Side-chain edits to a minibinder against Phytoplasma ribosome-binding factor A

The surface covered by the binder on Phytoplasma ribosome-binding factor A ran from a largely polar helix near the N terminus, across a strand and neighbouring hydrophobic loop residues, to the C-terminal helical region, with a cluster of lysines at one margin. The binder, a 93-residue miniprotein, met it mainly through its third and fourth helices.

Target sequence: MSNLILERMSSIIHRELVSIVNKVIQNSQIGFISITDVKLTKDCSIAKIFYTIIEKKPEILNLAKNTLEKNKKIIRQDLAGKIRKKIRYIPDLIFEYDYELLHGQRIEELLNKLNN

Starting binder sequence: GEFEKLGKKYENKSPEAFIKIVGIAIVAQLIRVKQLGKDTTIVKVNLKEWKLLQKQYKEIQAKKKRDEDDEDDIKSIKEALSELMKNLDFILQ

Here is the predicted structure of the unmutated complex.
Amino acid sequence: MSNLILERMSSIIHRELVSIVNKVIQNSQIGFISITDVKLTKDCSIAKIFYTIIEKKPEILNLAKNTLEKNKKIIRQDLAGKIRKKIRYIPDLIFEYDYELLHGQRIEELLNKLNN
Amino acid sequence: GEFEKLGKKYENKSPEAFIKIVGIAIVAQLIRVKQLGKDTTIVKVNLKEWKLLQKQYKEIQAKKKRDEDDEDDIKSIKEALSELMKNLDFILQ
């Protein structure tokens, strides 16, 4: 599968997940869940969904992880209903907290301190 | 909150108008977050998501004729934009 087709499919999945995840998961302690990236495997069997949340306390991060895992089937069902005309195989979803986004922010902050 | 109310005011306007107001709202919130010295990460993610939605709409807009699948896509774009507007209310809480 070409990289352009994978990028288009990832973009469509990303768009749909913006609303689906936050409609399915309504928990005031978690707040809203931002989808930072969607990476598909080449065979489109798995979609890795990177996310972040506003409140980054360890207990809230663990709550978000567990809540996403508990609701994975429902989220996938809703995604399937939105995209089945465009994507024949609905990928299995793996939710992963975006640690790269967190590390990038810390490195930028450190560099800003050194320049100041 | 204020952004959810603004979103509801514009969600039934043209898709172009709704996309524009959502982009303006995200930039306004980014400026507020920067001025307060707070973490801009979530607002920057919202901006990236807005750019993705705008691109998808422009691709539909470039078609000579819209079909039923295009109208479904526009509806999905608007639902995602509405979610981004609601989420702006949480960023400074």

All structures and outcomes described here came from computation, and none from experiment. Each step was made on, and compared with, the best design so far, called the reference.

Step 1 changed binder valine 45 to leucine in the third helix, where the valine had rested against target Thr36. The modelled interface deteriorated sharply. The variant could not be placed reliably on the target, suggesting that the site had little room for a longer side chain.

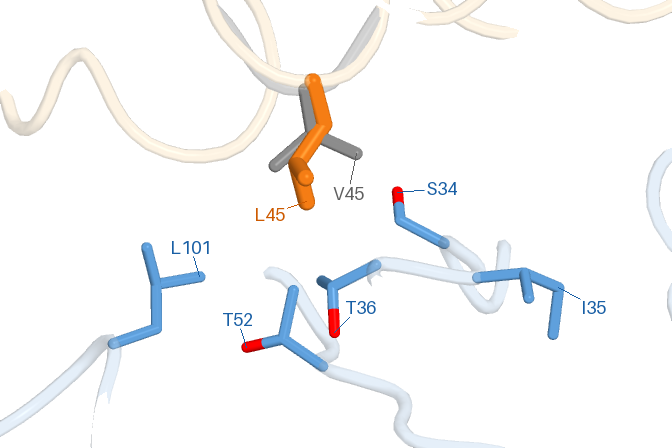
Valine 45 to leucine, overlaid on the earlier pose, with the old side chain gray, the new one orange and target residues, including Ser34, Thr36 and Leu101, blue. Only one of the repeated predictions is pictured each time, with dashes for its possible hydrogen bonds; the text counts only contacts that most of the models share.

In step 2, binder leucine 52 to alanine shortened a side chain that had lain against target Ser11 and His14. The modelled interface deteriorated. Ala52 made no stable contact, and hydrogen bonds from binder Lys48 to target Thr36 and binder Gln56 to target Ser11 were lost, although binder Asp39 gained one to target Gln105. The leucine probably helped seat its polar neighbours.

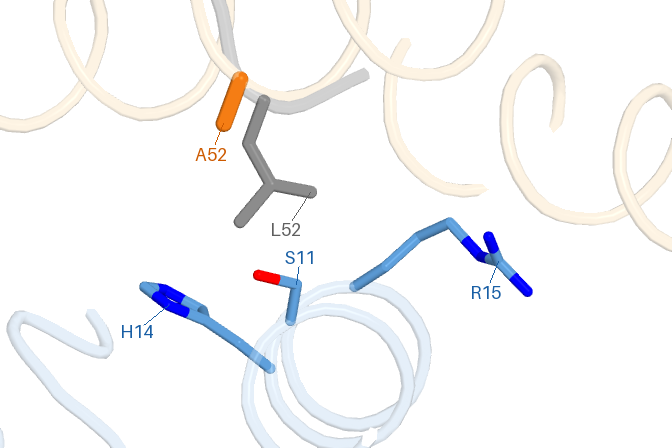
Leucine 52 to alanine, beside target Ser11, His14 and Arg15.

Step 3 converted binder glutamine 56 to tyrosine. The glutamine had hydrogen-bonded to target Ser11 and Arg15 while lying along the arginine. A large deterioration of the modelled interface followed. No dependable binding arrangement emerged, perhaps because a rigid ring could not reproduce the hydrogen bonds of a flexible amide.

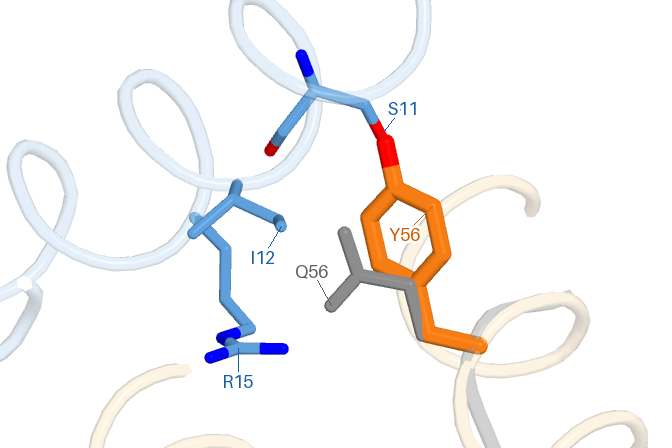
Glutamine 56 to tyrosine, overlaid on the earlier pose, with target Ser11, Ile12 and Arg15.

Step 4 revisited the contact with target Ser11 and His14, changing binder leucine 52 to lysine. The modelled interface deteriorated severely, and the binder's position became uncertain. A positive charge was plausibly unwelcome so near target Arg15.

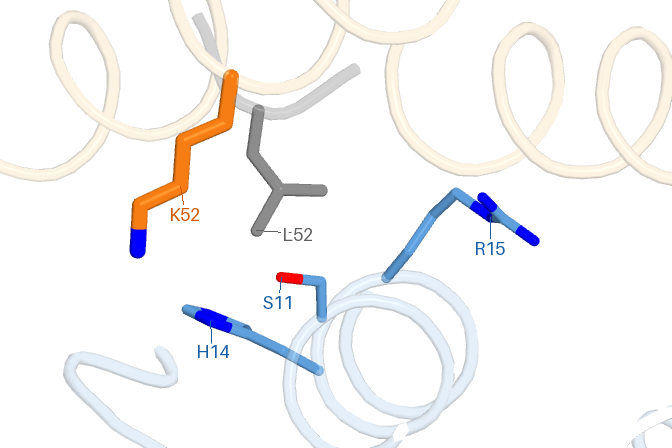
Leucine 52 to lysine, with target Ser11, His14 and Arg15.

Step 5 changed binder lysine 48 to glutamine, replacing a hydrogen-bond partner of the target Thr36 backbone. The modelled interface was essentially unchanged, and the edit was not kept. Gln48 instead leaned against target Leu110 and Leu114, packing that may have offset the lost bond.

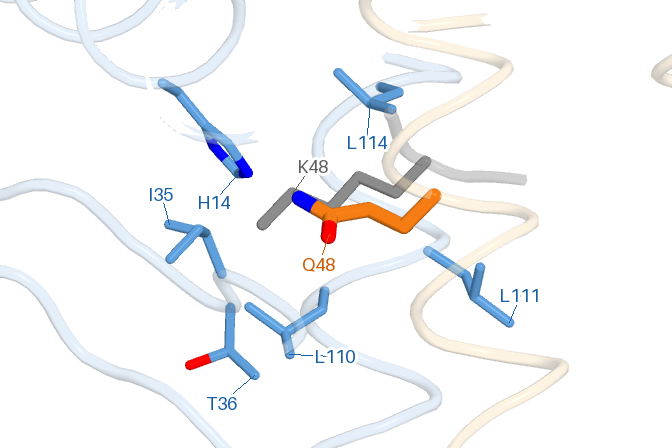
Lysine 48 to glutamine, near target Thr36, Leu110 and Leu114.

In step 6, binder phenylalanine 90 to isoleucine altered a fourth-helix contact with target Phe32. The modelled interface deteriorated markedly. The prediction settled on no credible complex, suggesting that a branched aliphatic group could not substitute for packing between aromatic rings.

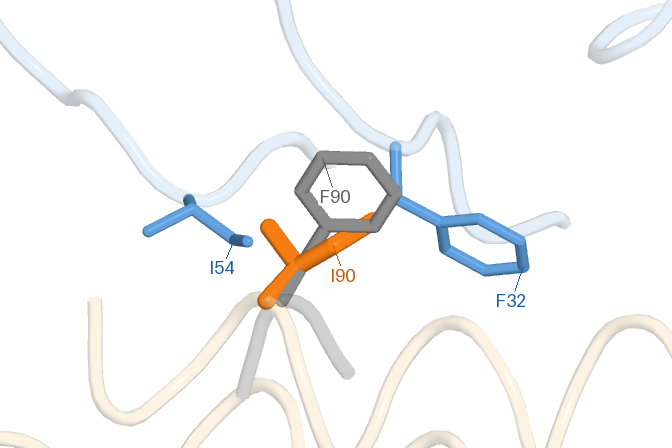
Phenylalanine 90 to isoleucine, beside target Phe32 and Ile54.

Step 7 combined binder isoleucine 42 to phenylalanine with glutamate 49 to tyrosine. The isoleucine had touched target Phe32 and Ile54, while the glutamate had met target Val18 and hydrogen-bonded to the target Ile35 backbone. The modelled interface held about level, so the starting design remained the reference. Phe42 additionally reached target Ser34 and Ile53, and Tyr49 lay against target His14, Arg15 and Val18, bonding to the arginine's backbone. Binder Ile77 gained contact with target Arg15, while binder Ala80 left target Val18. Broader contact thus brought no evident benefit.

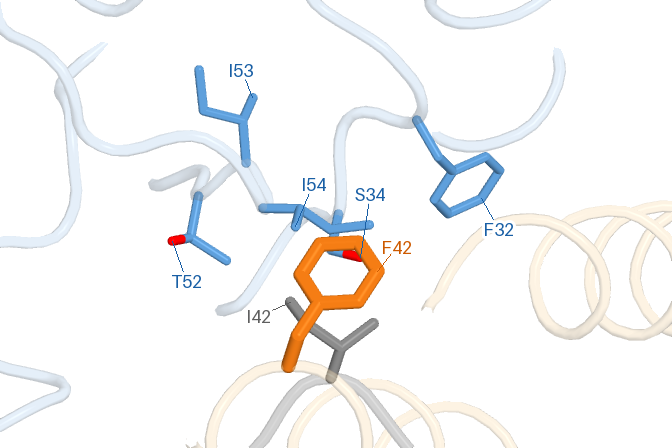
Isoleucine 42 to phenylalanine, among target Phe32, Ser34, Ile53 and Ile54.

Step 8 changed binder phenylalanine 90 to tyrosine, again at the contact with target Phe32. The modelled interface improved greatly, and this variant became the reference. Tyr90 retained the ring contact, consistent with a preference for an aromatic side chain. Elsewhere, target Ser19 gained a hydrogen bond from the backbone of binder Ala80 and lost contact with binder Glu83. The added hydroxyl had no identified partner, so the contacts did not fully explain the gain.

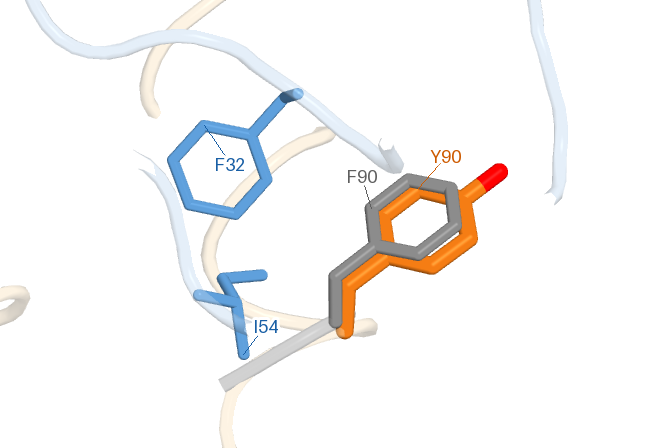
Phenylalanine 90 to tyrosine, beside target Phe32 and Ile54.

Step 9 changed binder leucine 52 to valine. In the new reference, the leucine had rested on target His14 and Arg15. The modelled interface deteriorated steeply. Val52 only grazed target Ser11, binder Ile42 lost target Phe32, and binder Glu49 lost target Val18 and Ile35, although binder Val45 and Glu83 gained contacts. As with alanine, reach was probably inadequate, and valine's branching near the backbone may also have suited the helix poorly.

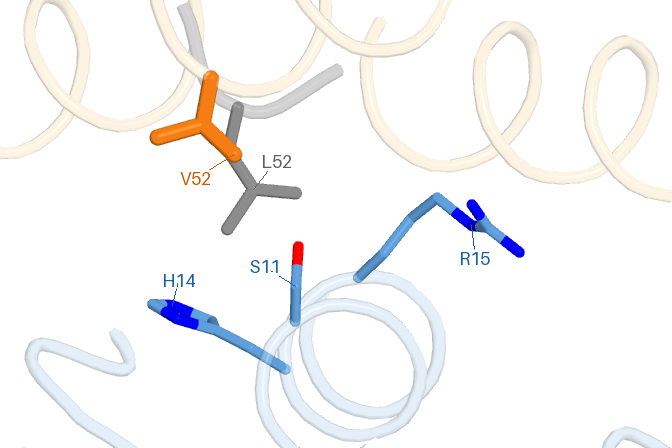
Leucine 52 to valine, facing target Ser11, His14 and Arg15.

Step 10 paired binder asparagine 46 to aspartate with glutamate 59 to valine. The asparagine had only brushed target Phe32 and Ser34, whereas the glutamate had formed a salt bridge with target Arg8. The modelled interface deteriorated heavily, leaving no trustworthy placement. Either the lost bridge or the new charge near a hydrophobic patch could have been responsible.

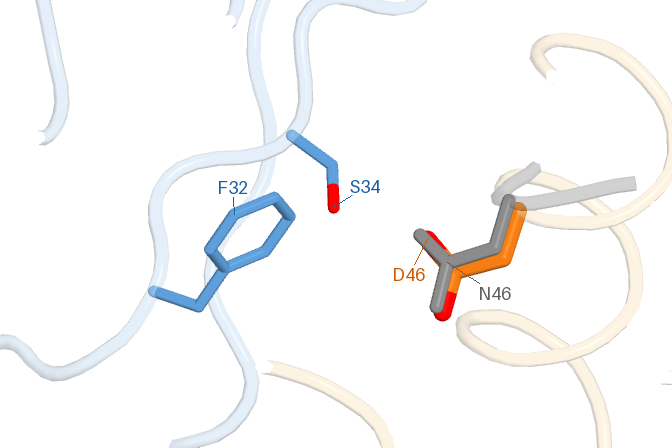
Asparagine 46 to aspartate, near target Phe32 and Ser34.

Step 11 introduced binder glutamate 79 to leucine and isoleucine 91 to methionine. The glutamate had made a salt bridge with target Lys82 and, through its backbone, a hydrogen bond to target Ser19; the isoleucine had touched target Phe32. Deterioration of the modelled interface was pronounced. The binder shifted, placing Leu79 against target Ser19 and Met91 against target Ile54, and losses included the distant bridge from binder Glu59 to target Arg8. One or both original residues probably helped align the helices.

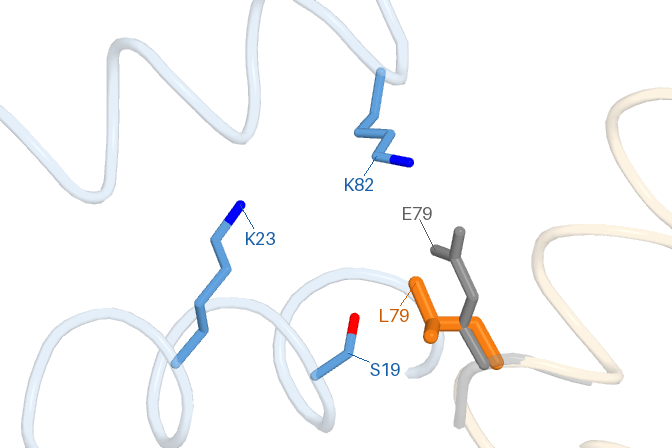
Glutamate 79 to leucine, with target Ser19, Lys23 and Lys82.

In step 12, binder threonine 41 to serine accompanied valine 45 to isoleucine. The threonine had contacted target Leu101 and hydrogen-bonded to target Gln105, and the valine had met target Thr36. The modelled interface deteriorated greatly. Ser41 made only glancing contacts, while Ile45 spread across target Ser34, Thr36 and Leu101. Binder Ile42 lost target Ile54, and binder Glu49 lost target Val18 and Ile35. Crowding at position 45 would agree with step 1, but reduced packing at position 41 could also have contributed.

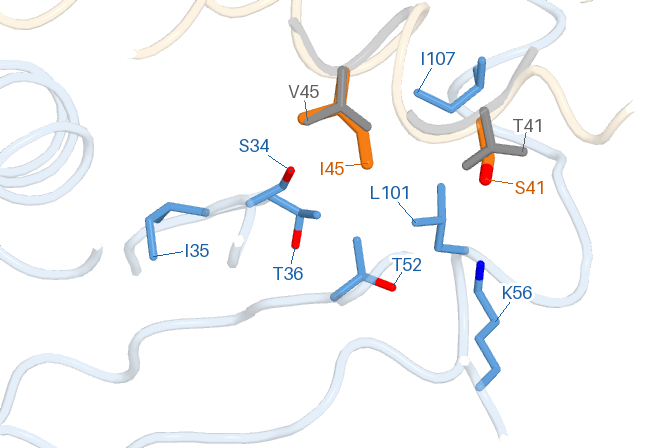
Valine 45 to isoleucine and threonine 41 to serine, near target Ser34, Thr36, Leu101 and Ile107.

Step 13 changed binder isoleucine 42 to threonine and asparagine 87 to tyrosine. Both had touched target Phe32, and the isoleucine also target Thr52 and Ile54. Together, the edits made the modelled interface deteriorate sharply. Tyr87 lay against target Phe32 and Ile54, but Thr42 merely skimmed the surface, and hydrogen bonds to target Ser11 and Ser19 were lost elsewhere. Reduced hydrophobic bulk at position 42 was a plausible cause, though it was not tested alone.

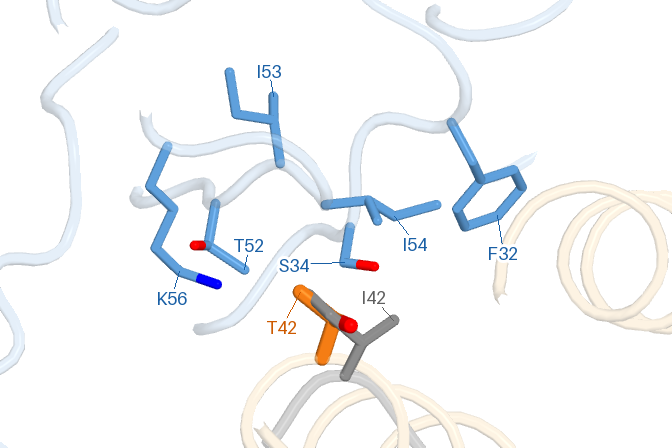
Isoleucine 42 to threonine, among target Phe32, Thr52 and Ile54.

Step 14 joined binder aspartate 69 to tryptophan with serine 76 to valine. The aspartate had lightly touched target Lys85 and Lys86, while the serine had met target Arg15 and hydrogen-bonded to target Glu16. The modelled interface deteriorated severely, and no well-defined complex was predicted. Hydrophobic replacements probably matched this charged region poorly.

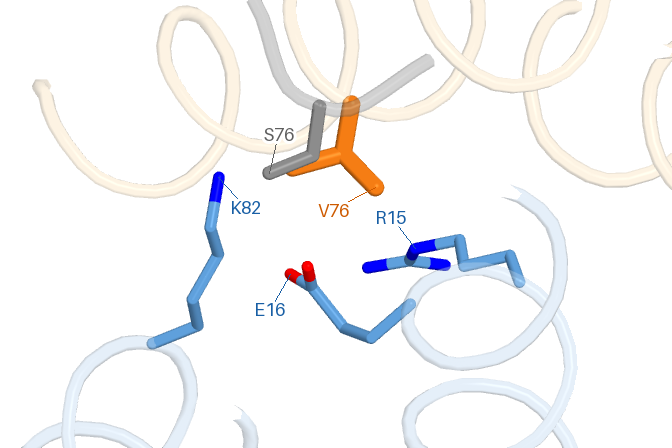
Serine 76 to valine, with target Arg15, Glu16 and Lys82.

Step 15 combined binder aspartate 69 to arginine, beside the same target lysines, with glutamate 83 to aspartate, at a contact with target Val18 and Asn22. The modelled interface again deteriorated by a wide margin, with the binder's orientation unresolved. Charge repulsion at position 69 and shortened reach at position 83 were both possible explanations.

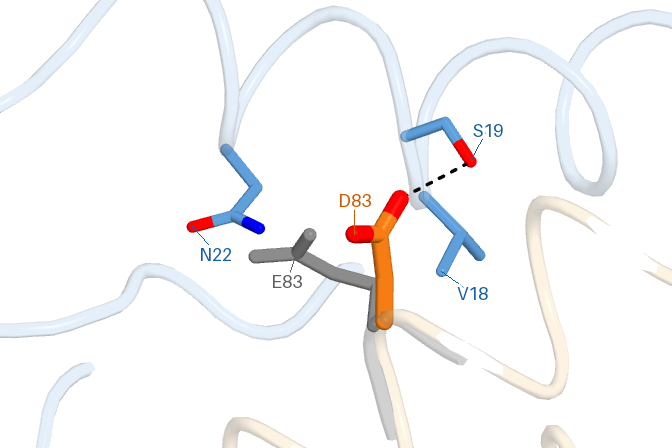
Glutamate 83 to aspartate, facing target Val18, Ser19 and Asn22.

Step 16 changed binder threonine 41 to isoleucine and asparagine 87 to glutamine. The threonine had engaged target Leu101 and Gln105, and the asparagine target Phe32. The modelled interface improved, and both edits entered the reference. Ile41 kept the leucine contact without the hydrogen bond to target Gln105, and Gln87 stayed against target Phe32. Binder Lys48 gained a salt bridge with target Asp37, while binder Glu49 lost its bond to target Ile35. A better hydrophobic match at position 41 or longer reach at position 87 may have helped, but their effects were not separated.

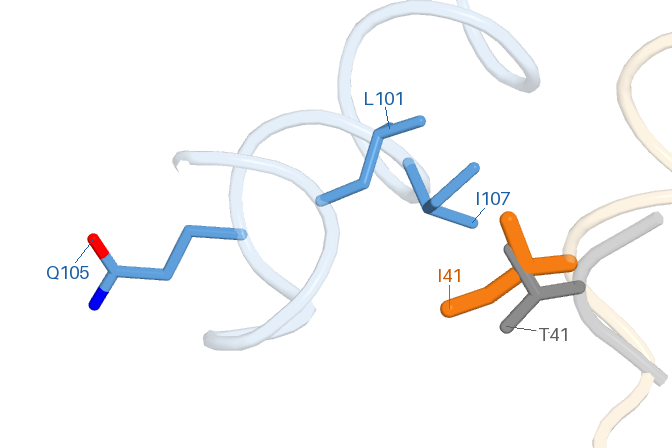
Threonine 41 to isoleucine, beside target Leu101, Gln105 and Ile107.

The best design overall carried Tyr90 from step 8 with Ile41 and Gln87 from step 16. Its modelled interface was greatly improved over the start and was predicted with confidence.

Final binder sequence: GEFEKLGKKYENKSPEAFIKIVGIAIVAQLIRVKQLGKDTIIVKVNLKEWKLLQKQYKEIQAKKKRDEDDEDDIKSIKEALSELMKQLDYILQ

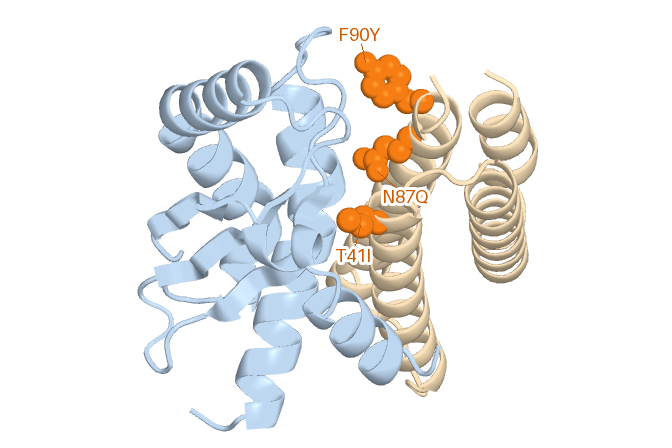
The whole final complex, with the target pale blue, the binder pale orange and side chains differing from the start as orange spheres.

Overall, the predictions favored a binder that covered target Phe32 and Ile54, using an aromatic ring at binder position 90, best of those tried as tyrosine, and a sizeable hydrophobic residue at 42. Binder Ile41 against target Leu101 and binder Gln87 against target Phe32 were favored as a pair. Along the binder's third helix, they preferred a compact valine at 45 against target Thr36, leucine at 52 against target Ser11, His14 and Arg15, and a hydrogen-bonding glutamine at 56. Binder position 48 accepted lysine or glutamine.

The predictions also favored keeping binder Glu59, Ser76 and Glu79 opposite target Arg8, Glu16 and Lys82, respectively, along with binder Asp69 and Glu83, although that evidence came only from paired edits. The binder changes they argued against were enlarging position 45, shortening 52 or making it positive, placing a bulky ring at 56, removing the ring at 90, and setting hydrophobic groups against the target's charged margin.